The target was BioD, the ATP-dependent dethiobiotin synthetase of Clostridium perfringens, with this sequence: MEKGVYIIGTSTDIGKTFISGLILKKLREEGRNAGYYKAVLSGAIKDKKGLIPLDCEEVMEISGLKESYENMVSYILENPYSPHLASEVEEVSISMEKIKKDYKSVRDKYDFILCEGSGGIVCPISFSEKKLMLEDIIKEFNLPIILVSNSGLGAINHTVLTVSYLRNLGLKVKGIILNKFNKSDIIHRDNKKIIKELTGVNNISTVPKIEDIEKYDLNELNEVLYGI

The starting design was a minibinder of 77 residues: MDDDDLAAIRAFQALLDEFASSDDDDDDDDDDDDDRRKRLRKAYRRARRHLLFRDSAAQRLFDALEGRFRRVISERA

Modelled complex:
Amino acid sequence: MEKGVYIIGTSTDIGKTFISGLILKKLREEGRNAGYYKAVLSGAIKDKKGLIPLDCEEVMEISGLKESYENMVSYILENPYSPHLASEVEEVSISMEKIKKDYKSVRDKYDFILCEGSGGIVCPISFSEKKLMLEDIIKEFNLPIILVSNSGLGAINHTVLTVSYLRNLGLKVKGIILNKFNKSDIIHRDNKKIIKELTGVNNISTVPKIEDIEKYDLNELNEVLYGI
Amino acid sequence: MDDDDLAAIRAFQALLDEFASSDDDDDDDDDDDDDRRKRLRKAYRRARRHLLFRDSAAQRLFDALEGRFRRVISERA
């Protein structure tokens, strides 16, 4: 039985958090004891009660998960920069030891963990004192990967290169989600076809632009979640 | 620009304007202030979600609103 998945994007701002929320919603509605983990979150909002990790708020709102921020994220950073720069500017020393410890705590509480990456796959987490890359965390957790990509401009190139990079690292791409997919758009339909051909990844789900989450059929995600 | 995208940005802008122009929050009920902050953060997330993968005038408008949002919500802490 799979212990979780790692949600990785082809780039920053392609909807990983929203997709993570949808997957968690589906798994939890199916009765799974599923939780969420993110190693480093940058761009948190400074508010009355301190730093608010908006990704956590979104995931909990969508999925119904109830959890404290400290049990969801190891490092919460304010600056909306890549993790390595945000941590450097804020003088936060990011430790793989703490990431491993925190992940174990989440694993002790939940039977299935949805892990969300930061940015794209080539993502420095710490780069000043010790080099730590997102790929190091992914390798440590040893989870299958679901790759999230846009459906339009650049999707073929970004997805194929990302899959190739992951495979060169010895990592398995379990499936691909094409986000904001428009079935009426010939470019989106062709991109899906070509991505499948060039990557050989057969488990490809599409997620349209969603205005009302409650009207979205979560079974559209069955393909990328096969065997979970 | 999609009409839904504009609507989300306008909704975010309207809530931000309302929050920024309200009287000193020290006089408000803490529960009411928490609710307003949650609604503002939600509007921000919705607007940002609509603009994923865009490089346009809408993105520049959103970036300006984001900068203002971060300053205003932090200064009223």
């Amino acid at each position: 039985m799979e212990k979780g998945v790692y949600i990785i994007g082809t780039s920053t701002d392609i909807g990983k958090t929203f997709i993570s929320g949808l997957i968690l919603k589906k798994l939890r509605e199916e009765g799974r004891n599923a939780g969420y983990y993110k190693a480093v979150l940058s761009g948190a909002i400074k508010d009355k009660k301190g730093l608010i990790p908006l990704d956590c708020e979104e995931v909990m709102e969508i999925s119904g998960l109830k959890e404290s921020y400290e049990n969801m994220v190891s490092y919460i950073l304010e600056n909306p920069y890549s993790p390595h720069l945000a941590s450097e500017v804020e003088e936060v020393s990011i430790s793989m030891e703490k990431i491993k410890k925190d992940y174990k705590s989440v694993r002790d509480k939940y039977d299935f963990i949805l892990c969300e990456g930061s940015g794209g796959i080539v993502c420095p987490i710490s780069f000043s004192e010790k080099k730590l890359m997102l790929e190091d965390i992914i390798k440590e957790f040893n989870l299958p990967i679901i790759l999230v990509s846009n459906s339009g401009l650049g999707a073929i190139n970004h997805t194929v290169l990302t899959v190739s990079y992951l495979r060169n690292l010895g990592l398995k791409v379990k499936g691909i989600i094409l986000n904001k997919f428009n079935k009426s758009d010939i470019i989106h339909r062709d991109n899906k076809k070509i991505i499948k051909e060039l990557t050989g990844v057969n488990n490809i789900s599409t997620v349209p632009k969603i205005e009302d989450i409650e009207k979205y059929d979560l079974n559209e995600l069955n393909e990328v979640l096969y065997g979970i | 620009m999609d009409d839904d995208d504009l609507a989300a940005i306008r909704a975010f802008q309207a809530l931000l304007d309302e929050f920024a122009s309200s009287d000193d929050d020290d006089d408000d009920d803490d529960d009411d202030d928490d609710d307003r902050r949650k609604r503002l953060r939600k509007a921000y997330r919705r607007a940002r979600r609509h603009l994923l993968f865009r490089d346009s005038a809408a993105q520049r408008l959103f970036d300006a609103l984001e900068g203002r949002f971060r300053r205003v919500i932090s200064e009223r802490a």

Let's look at the site. In the middle, the target presented a helix carrying L54, D55, E57, E58 and E61, a largely acidic surface facing arginines and a lysine on the binder's second helix. On one side, the target's loop from G43 to K49 met the binder's second and third helices. On the other, the target's D13, I14, F18 and K180 received the end of the second helix and the loop after it, while its K209 and E211 lay by the binder's acidic N-terminus.

Keep in mind that every structure and binding effect here was computed, and none was measured. Each trial edited the binder, starting from the best design so far.

Trial 1 was R48→P. This arginine, in the second helix, formed a salt bridge with the target's D13. In the R48→P variant, predicted recognition of the target was far poorer than in the starting design. The complex could no longer be modelled with confidence. Proline removes the charge and cannot donate the backbone hydrogen bond a helix needs, so it probably disturbed the main binding helix.

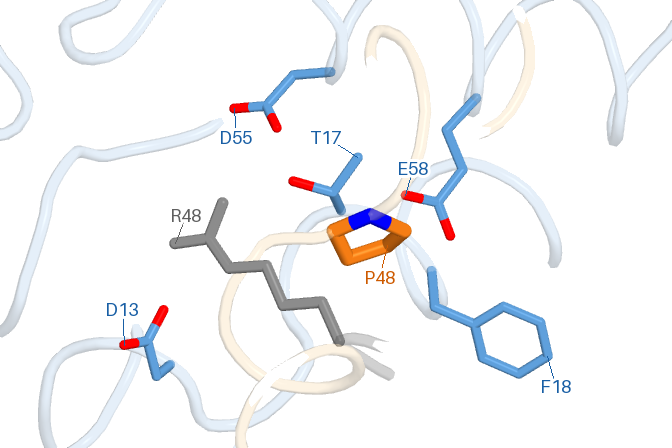
R48→P, laid onto the earlier pose near the target's D13, D55 and E58, with the old side chain gray, the new one orange and target residues blue. Only one of the repeated predictions is pictured each time, with dashes for its possible hydrogen bonds; only those that persist from model to model count as bonds in the text.

Trial 2 was F53→W/R70→H. The binder's F53, in the loop, rested against the target's I14, N150 and K180. Its R70, in the third helix, lay on the target's I45 and hydrogen-bonded to the backbone of G43. The pair was expected to lower affinity. Again, no reliable placement emerged. Tryptophan may have been too bulky, or histidine too short to reach that backbone, but we can't separate the two.

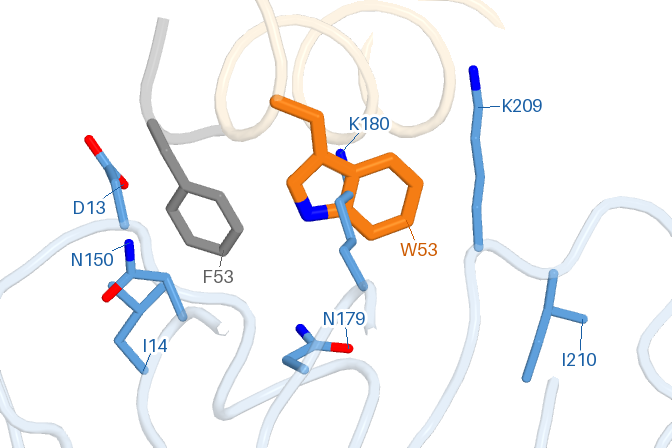
F53→W, laid onto the earlier pose, with the target's I14, N150 and K180.

Trial 3, D30→F, replaced an aspartate in the second helix that paired with the target's K48. With this edit, recognition was predicted to continue essentially unaltered. The phenylalanine found no lasting partner. The lost salt bridge was probably dispensable, perhaps because the binder's D33 paired with the same lysine in the starting design.

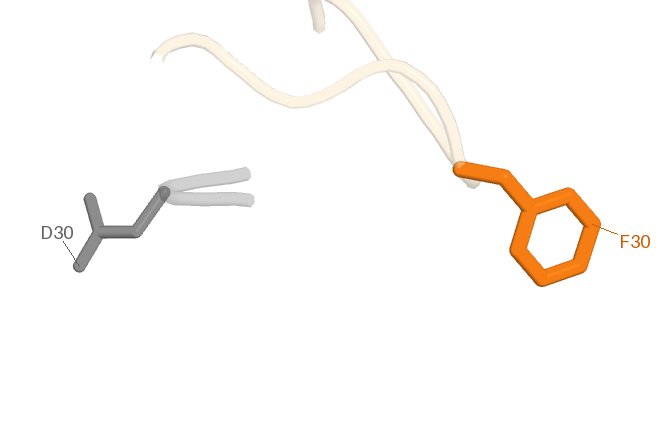
D30→F, with the old binder laid onto the new pose and no target residue near enough to draw.

Trial 4 was D5→E/F53→M. The binder's D5, in the first helix, made a salt bridge with the target's K209, and F53 still sat against the target's I14, N150 and K180. What we got was no real shift in predicted binding. Neither new residue kept a consistent contact, and the binder's L52 came away from the target's D13. So neither the original salt bridge nor the aromatic ring seemed essential at this stage.

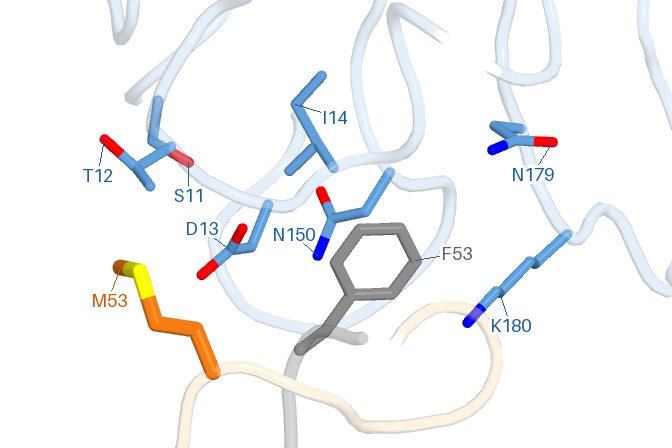
F53→M, with the target's D13, I14, N150 and K180.

Trial 5, R54→E, reversed a charge in the binder's loop, at a position with no stable contact with the target. In this variant, predicted recognition improved, and it became the best design so far. The glutamate made no stable contact either, so the contacts don't explain the gain. An effect on the loop's shape or on longer-range electrostatics is possible.

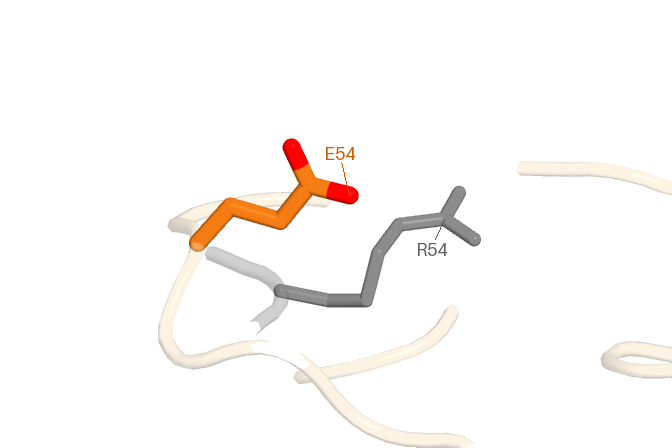
R54→E, with no target residue near enough to draw.

Trial 6, L52→A, trimmed a loop leucine that, in the design now carrying E54, leaned on the target's K180. The edit was expected to leave affinity about intact, and it was not kept. Alanine only grazed K180, and the binder's S74 lost its contact with the target's K46. Apparently neither contact contributed much.

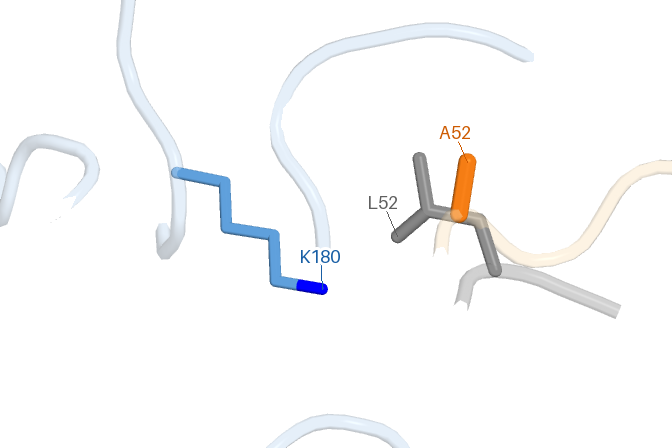
L52→A, beside the target's K180.

Trial 7 was H50→G/A77→W. The binder's H50, near the end of the second helix, had a backbone hydrogen bond with the target's K180, while A77, the C-terminal residue, touched the target's K48. With both edits made, recognition was predicted to deteriorate. Glycine hardly reached K180, tryptophan settled on nothing, and the binder's R37 came close to the like charge of the target's K48. Glycine's flexibility may have loosened the helix end, although the tryptophan could share the blame.

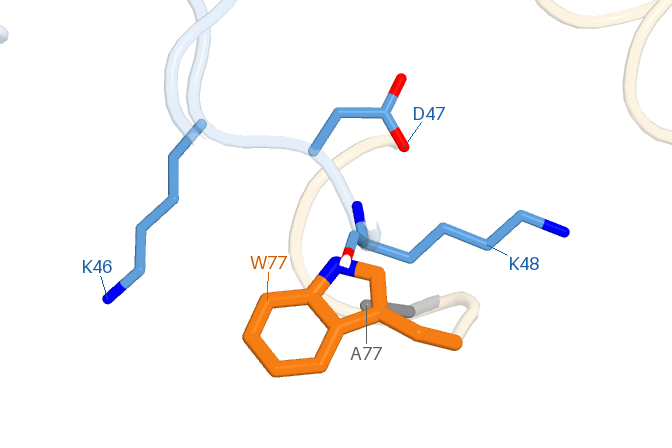
A77→W, with the target's K46, D47 and K48.

Trial 8, L52→I/A77→R, revisited the leucine on the target's K180 and the alanine on its K48. The result was no appreciable shift in modelled binding. Each new side chain merely brushed the lysine its predecessor had touched. That suggested some tolerance at both positions, and it made the glycine the likelier culprit in trial 7, though arginine is no direct test of tryptophan.

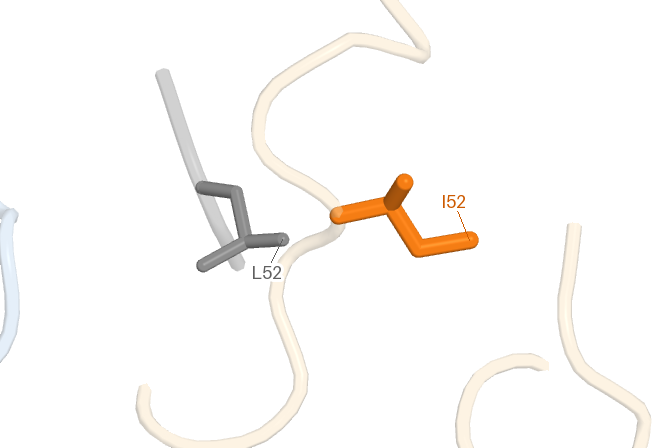
L52→I, with the old binder laid onto the new pose and no target residue near enough to draw.

Trial 9 was R46→T, at a position in the second helix that held no regular contact with the target. In this variant, predicted recognition was about equal to that of the best design so far. Threonine also stayed clear of the target. The position presumably faced away from the interface, where its charge mattered little.

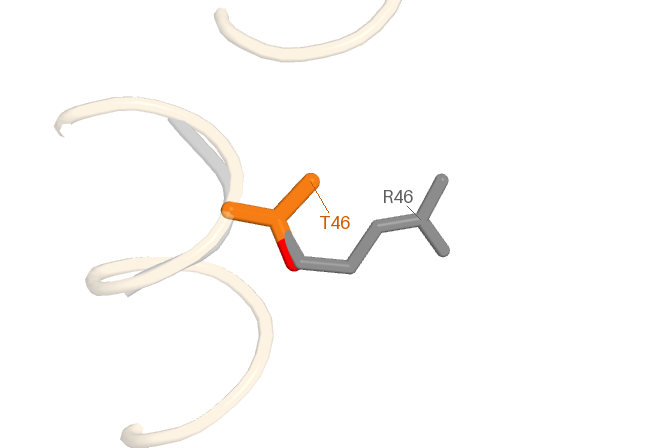
R46→T, with no target residue near enough to draw.

Trial 10, H50→K, changed only the histidine with the backbone hydrogen bond to the target's K180. This edit was expected to lower affinity. Yet the hydrogen bond survived, and the lysine added a salt bridge with the target's E211. Elsewhere, the binder's R37 and F53 gained packing, but its D2 approached the like charge of E211 and its K42 stopped packing against the target's E61. The contacts give no clear verdict. Perhaps a positive side chain sat poorly near the target's K180 and K209. Notice that a new salt bridge did not guarantee a better prediction.

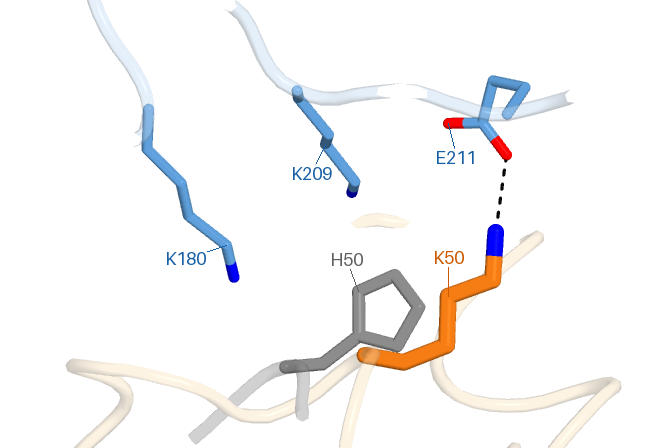
H50→K, with the target's K180, K209 and E211.

Trial 11 was R45→L/S74→A. The binder's R45 lay across the target's L54, E57 and E58 and formed salt bridges with E57 and E61. Its S74, in the third helix, touched the target's K46. With these edits, recognition was predicted to improve, and both were carried forward. Leucine packed against the target's E58, while alanine scarcely met K46. The binder's L51 gained a backbone hydrogen bond with the target's K180, and its A77 reached the target's D47, although its D30 and K42 lost their salt bridges.

Why might giving up charge pairs help? Exposed salt bridges compete with water, whereas leucine favors a helix and can cover the nonpolar stem of a glutamate. Alanine also favors a helix more than serine does, so either edit could have contributed.

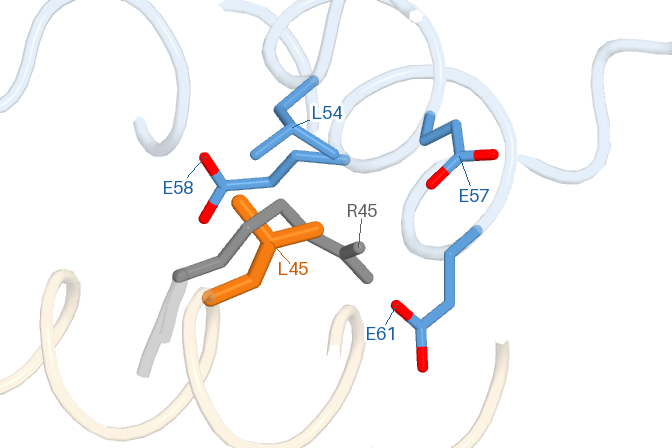
R45→L, with the target's L54, E57, E58 and E61.

Trial 12 was R49→Y/I73→S. In the best design so far, the binder's R49 rested on the target's F18, and its I73, in the third helix, lay against the target's I45 and D47. Here we got a large improvement in predicted binding, and both edits were kept. Tyrosine packed against the target's F18 and K180, made a backbone hydrogen bond with K180, and hydrogen-bonded to the backbone of I210. Serine only skimmed the target's I45, K46 and D47.

Around them, the binder's L52 reached the target's G15, its K42 paired with E61 again, and the backbone bond with K180 passed from the binder's L51 to H50. The binder's R41 let go of the target's D47. Tyrosine is the tempting explanation, with a ring for the nonpolar surface and a hydroxyl for the backbone, but it was never tried alone.

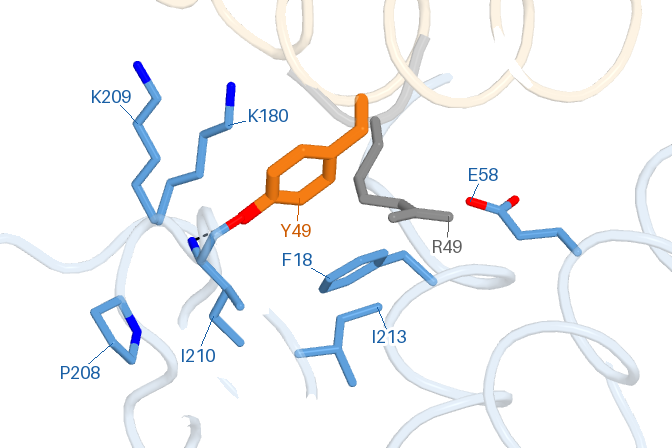
R49→Y, with the target's F18, K180 and I210.

Trial 13 was D33→E/H50→R. The binder's D33, in the second helix, paired with the target's K48, and H50 had its backbone bond with the target's K180. In this variant, predicted recognition was poorer than in the best design so far. Both interactions persisted, and the binder even gained contacts with the target's K46 and D47, though its D4 no longer packed on the target's E211. The arginine paired with E211 but also came near the positive K209. That echoed the lysine in trial 10, suggesting that positive charge was unwelcome here, although D33→E may have played a part.

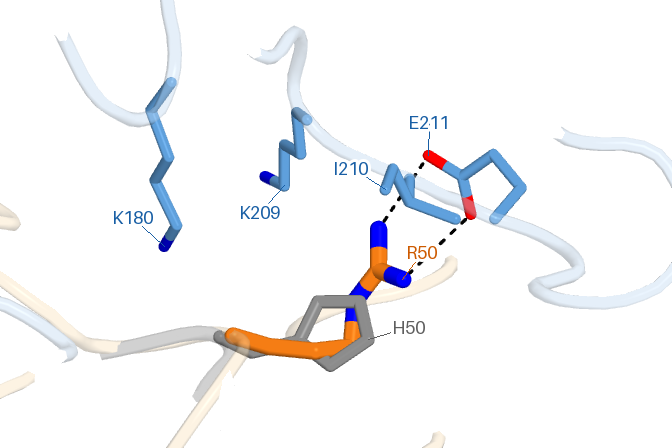
H50→R, with the target's K180, K209 and E211.

Trial 14 was K42→F/L51→V, both in the second helix. The lysine formed a salt bridge with the target's E61, and the leucine was only just in touch with the target's K180. The pair was expected to lower affinity sharply. The modelling gave no dependable complex to inspect. Phenylalanine would put a nonpolar ring beside an acid, and valine, branched close to the backbone, suits helices less well than leucine. The lost salt bridge alone seems an insufficient reason, since trial 11 improved without it.

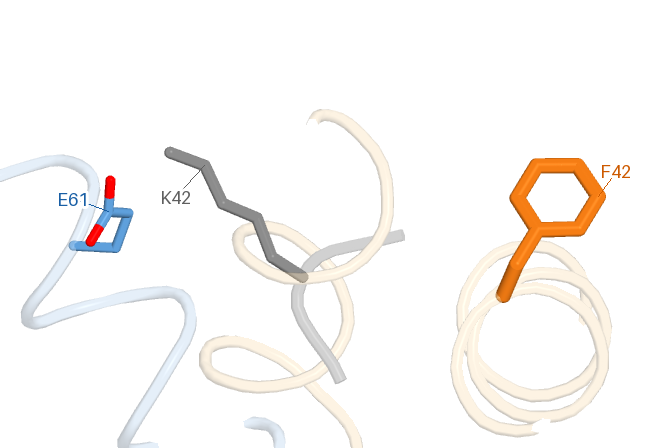
K42→F, laid onto the earlier pose, beside the target's E61.

Trial 15 was D33→E/L45→R. The binder's D33 still paired with the target's K48, and its L45 sat on the target's E58. With these edits, recognition was predicted to deteriorate greatly. The restored arginine packed on the target's E57 and E58 and recovered its salt bridges with E57 and E61. But the new glutamate all but lost the target's K48, the binder's R48 lost a salt bridge with the target's D55, and its L52 left the target's G15. Together with trial 11, this pointed toward leucine at position 45, perhaps because it let its neighbors settle better. Still, both variants containing D33→E fared worse, so that edit remained a suspect.

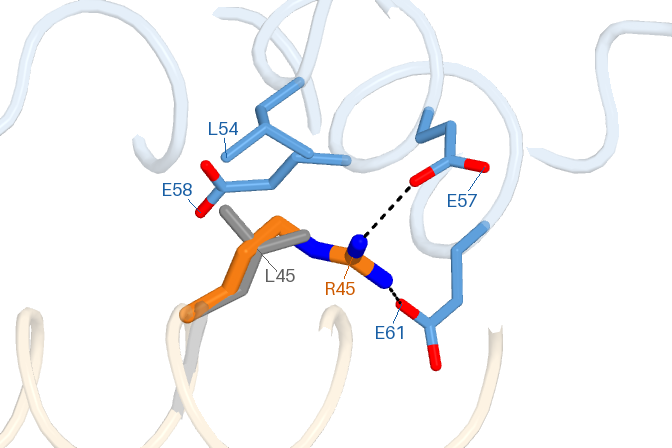
L45→R, with the target's L54, E57, E58 and E61.

The best design overall was therefore the one from trial 12, carrying R45→L/R49→Y/R54→E/I73→S/S74→A. It had a confidently modelled interface and was predicted to bind far better than the starting design. Here is its sequence: MDDDDLAAIRAFQALLDEFASSDDDDDDDDDDDDDRRKRLRKAYLRARYHLLFEDSAAQRLFDALEGRFRRVSAERA

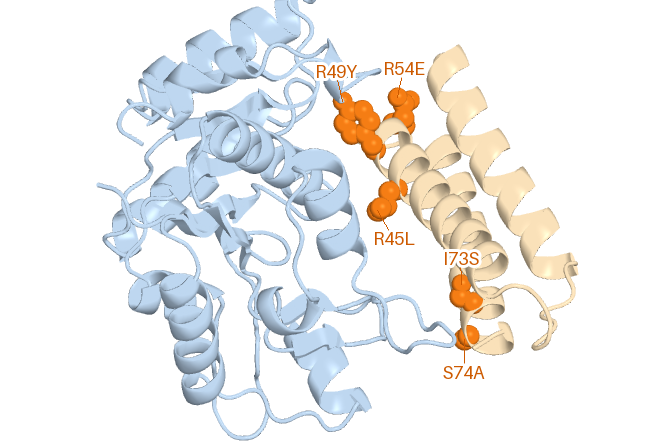
The whole final complex, with the target pale blue, the binder pale orange and the side chains that differ from the start as orange spheres.

So what does this target want from a binder? The predictions favored an intact second helix as the core of the interface. Toward its end, they favored tyrosine at 49, against the target's F18, K180 and I210, and histidine at 50, holding a backbone bond with K180. Along the target's acidic helix, they favored a mixed face: the binder's R41, K42 and R48 supplied positive charge, while its Y44 and L45 supplied packing. At the target's G43 to K49 loop, the best design kept D33, D34 and R37 for salt bridges, F69 and R70 against the target's I45, and small residues at 73 and 74. It also kept glutamate at 54, whose benefit went unexplained. Some of these residues were never varied, and the edits at 45, 49, 73 and 74 came only in pairs.

Binder positions 5, 30, 46, 52, 53 and 77 each accepted some substitution with little predicted change. The predictions argued against proline at 48 and lysine at 50. Less certainly, because the edits were paired, they also disfavored glycine or arginine at 50, arginine at 45, glutamate at 33, tryptophan at 77, and the combinations F53→W/R70→H and K42→F/L51→V. On this highly charged surface, they favored close packing and backbone hydrogen bonds over simply adding salt bridges.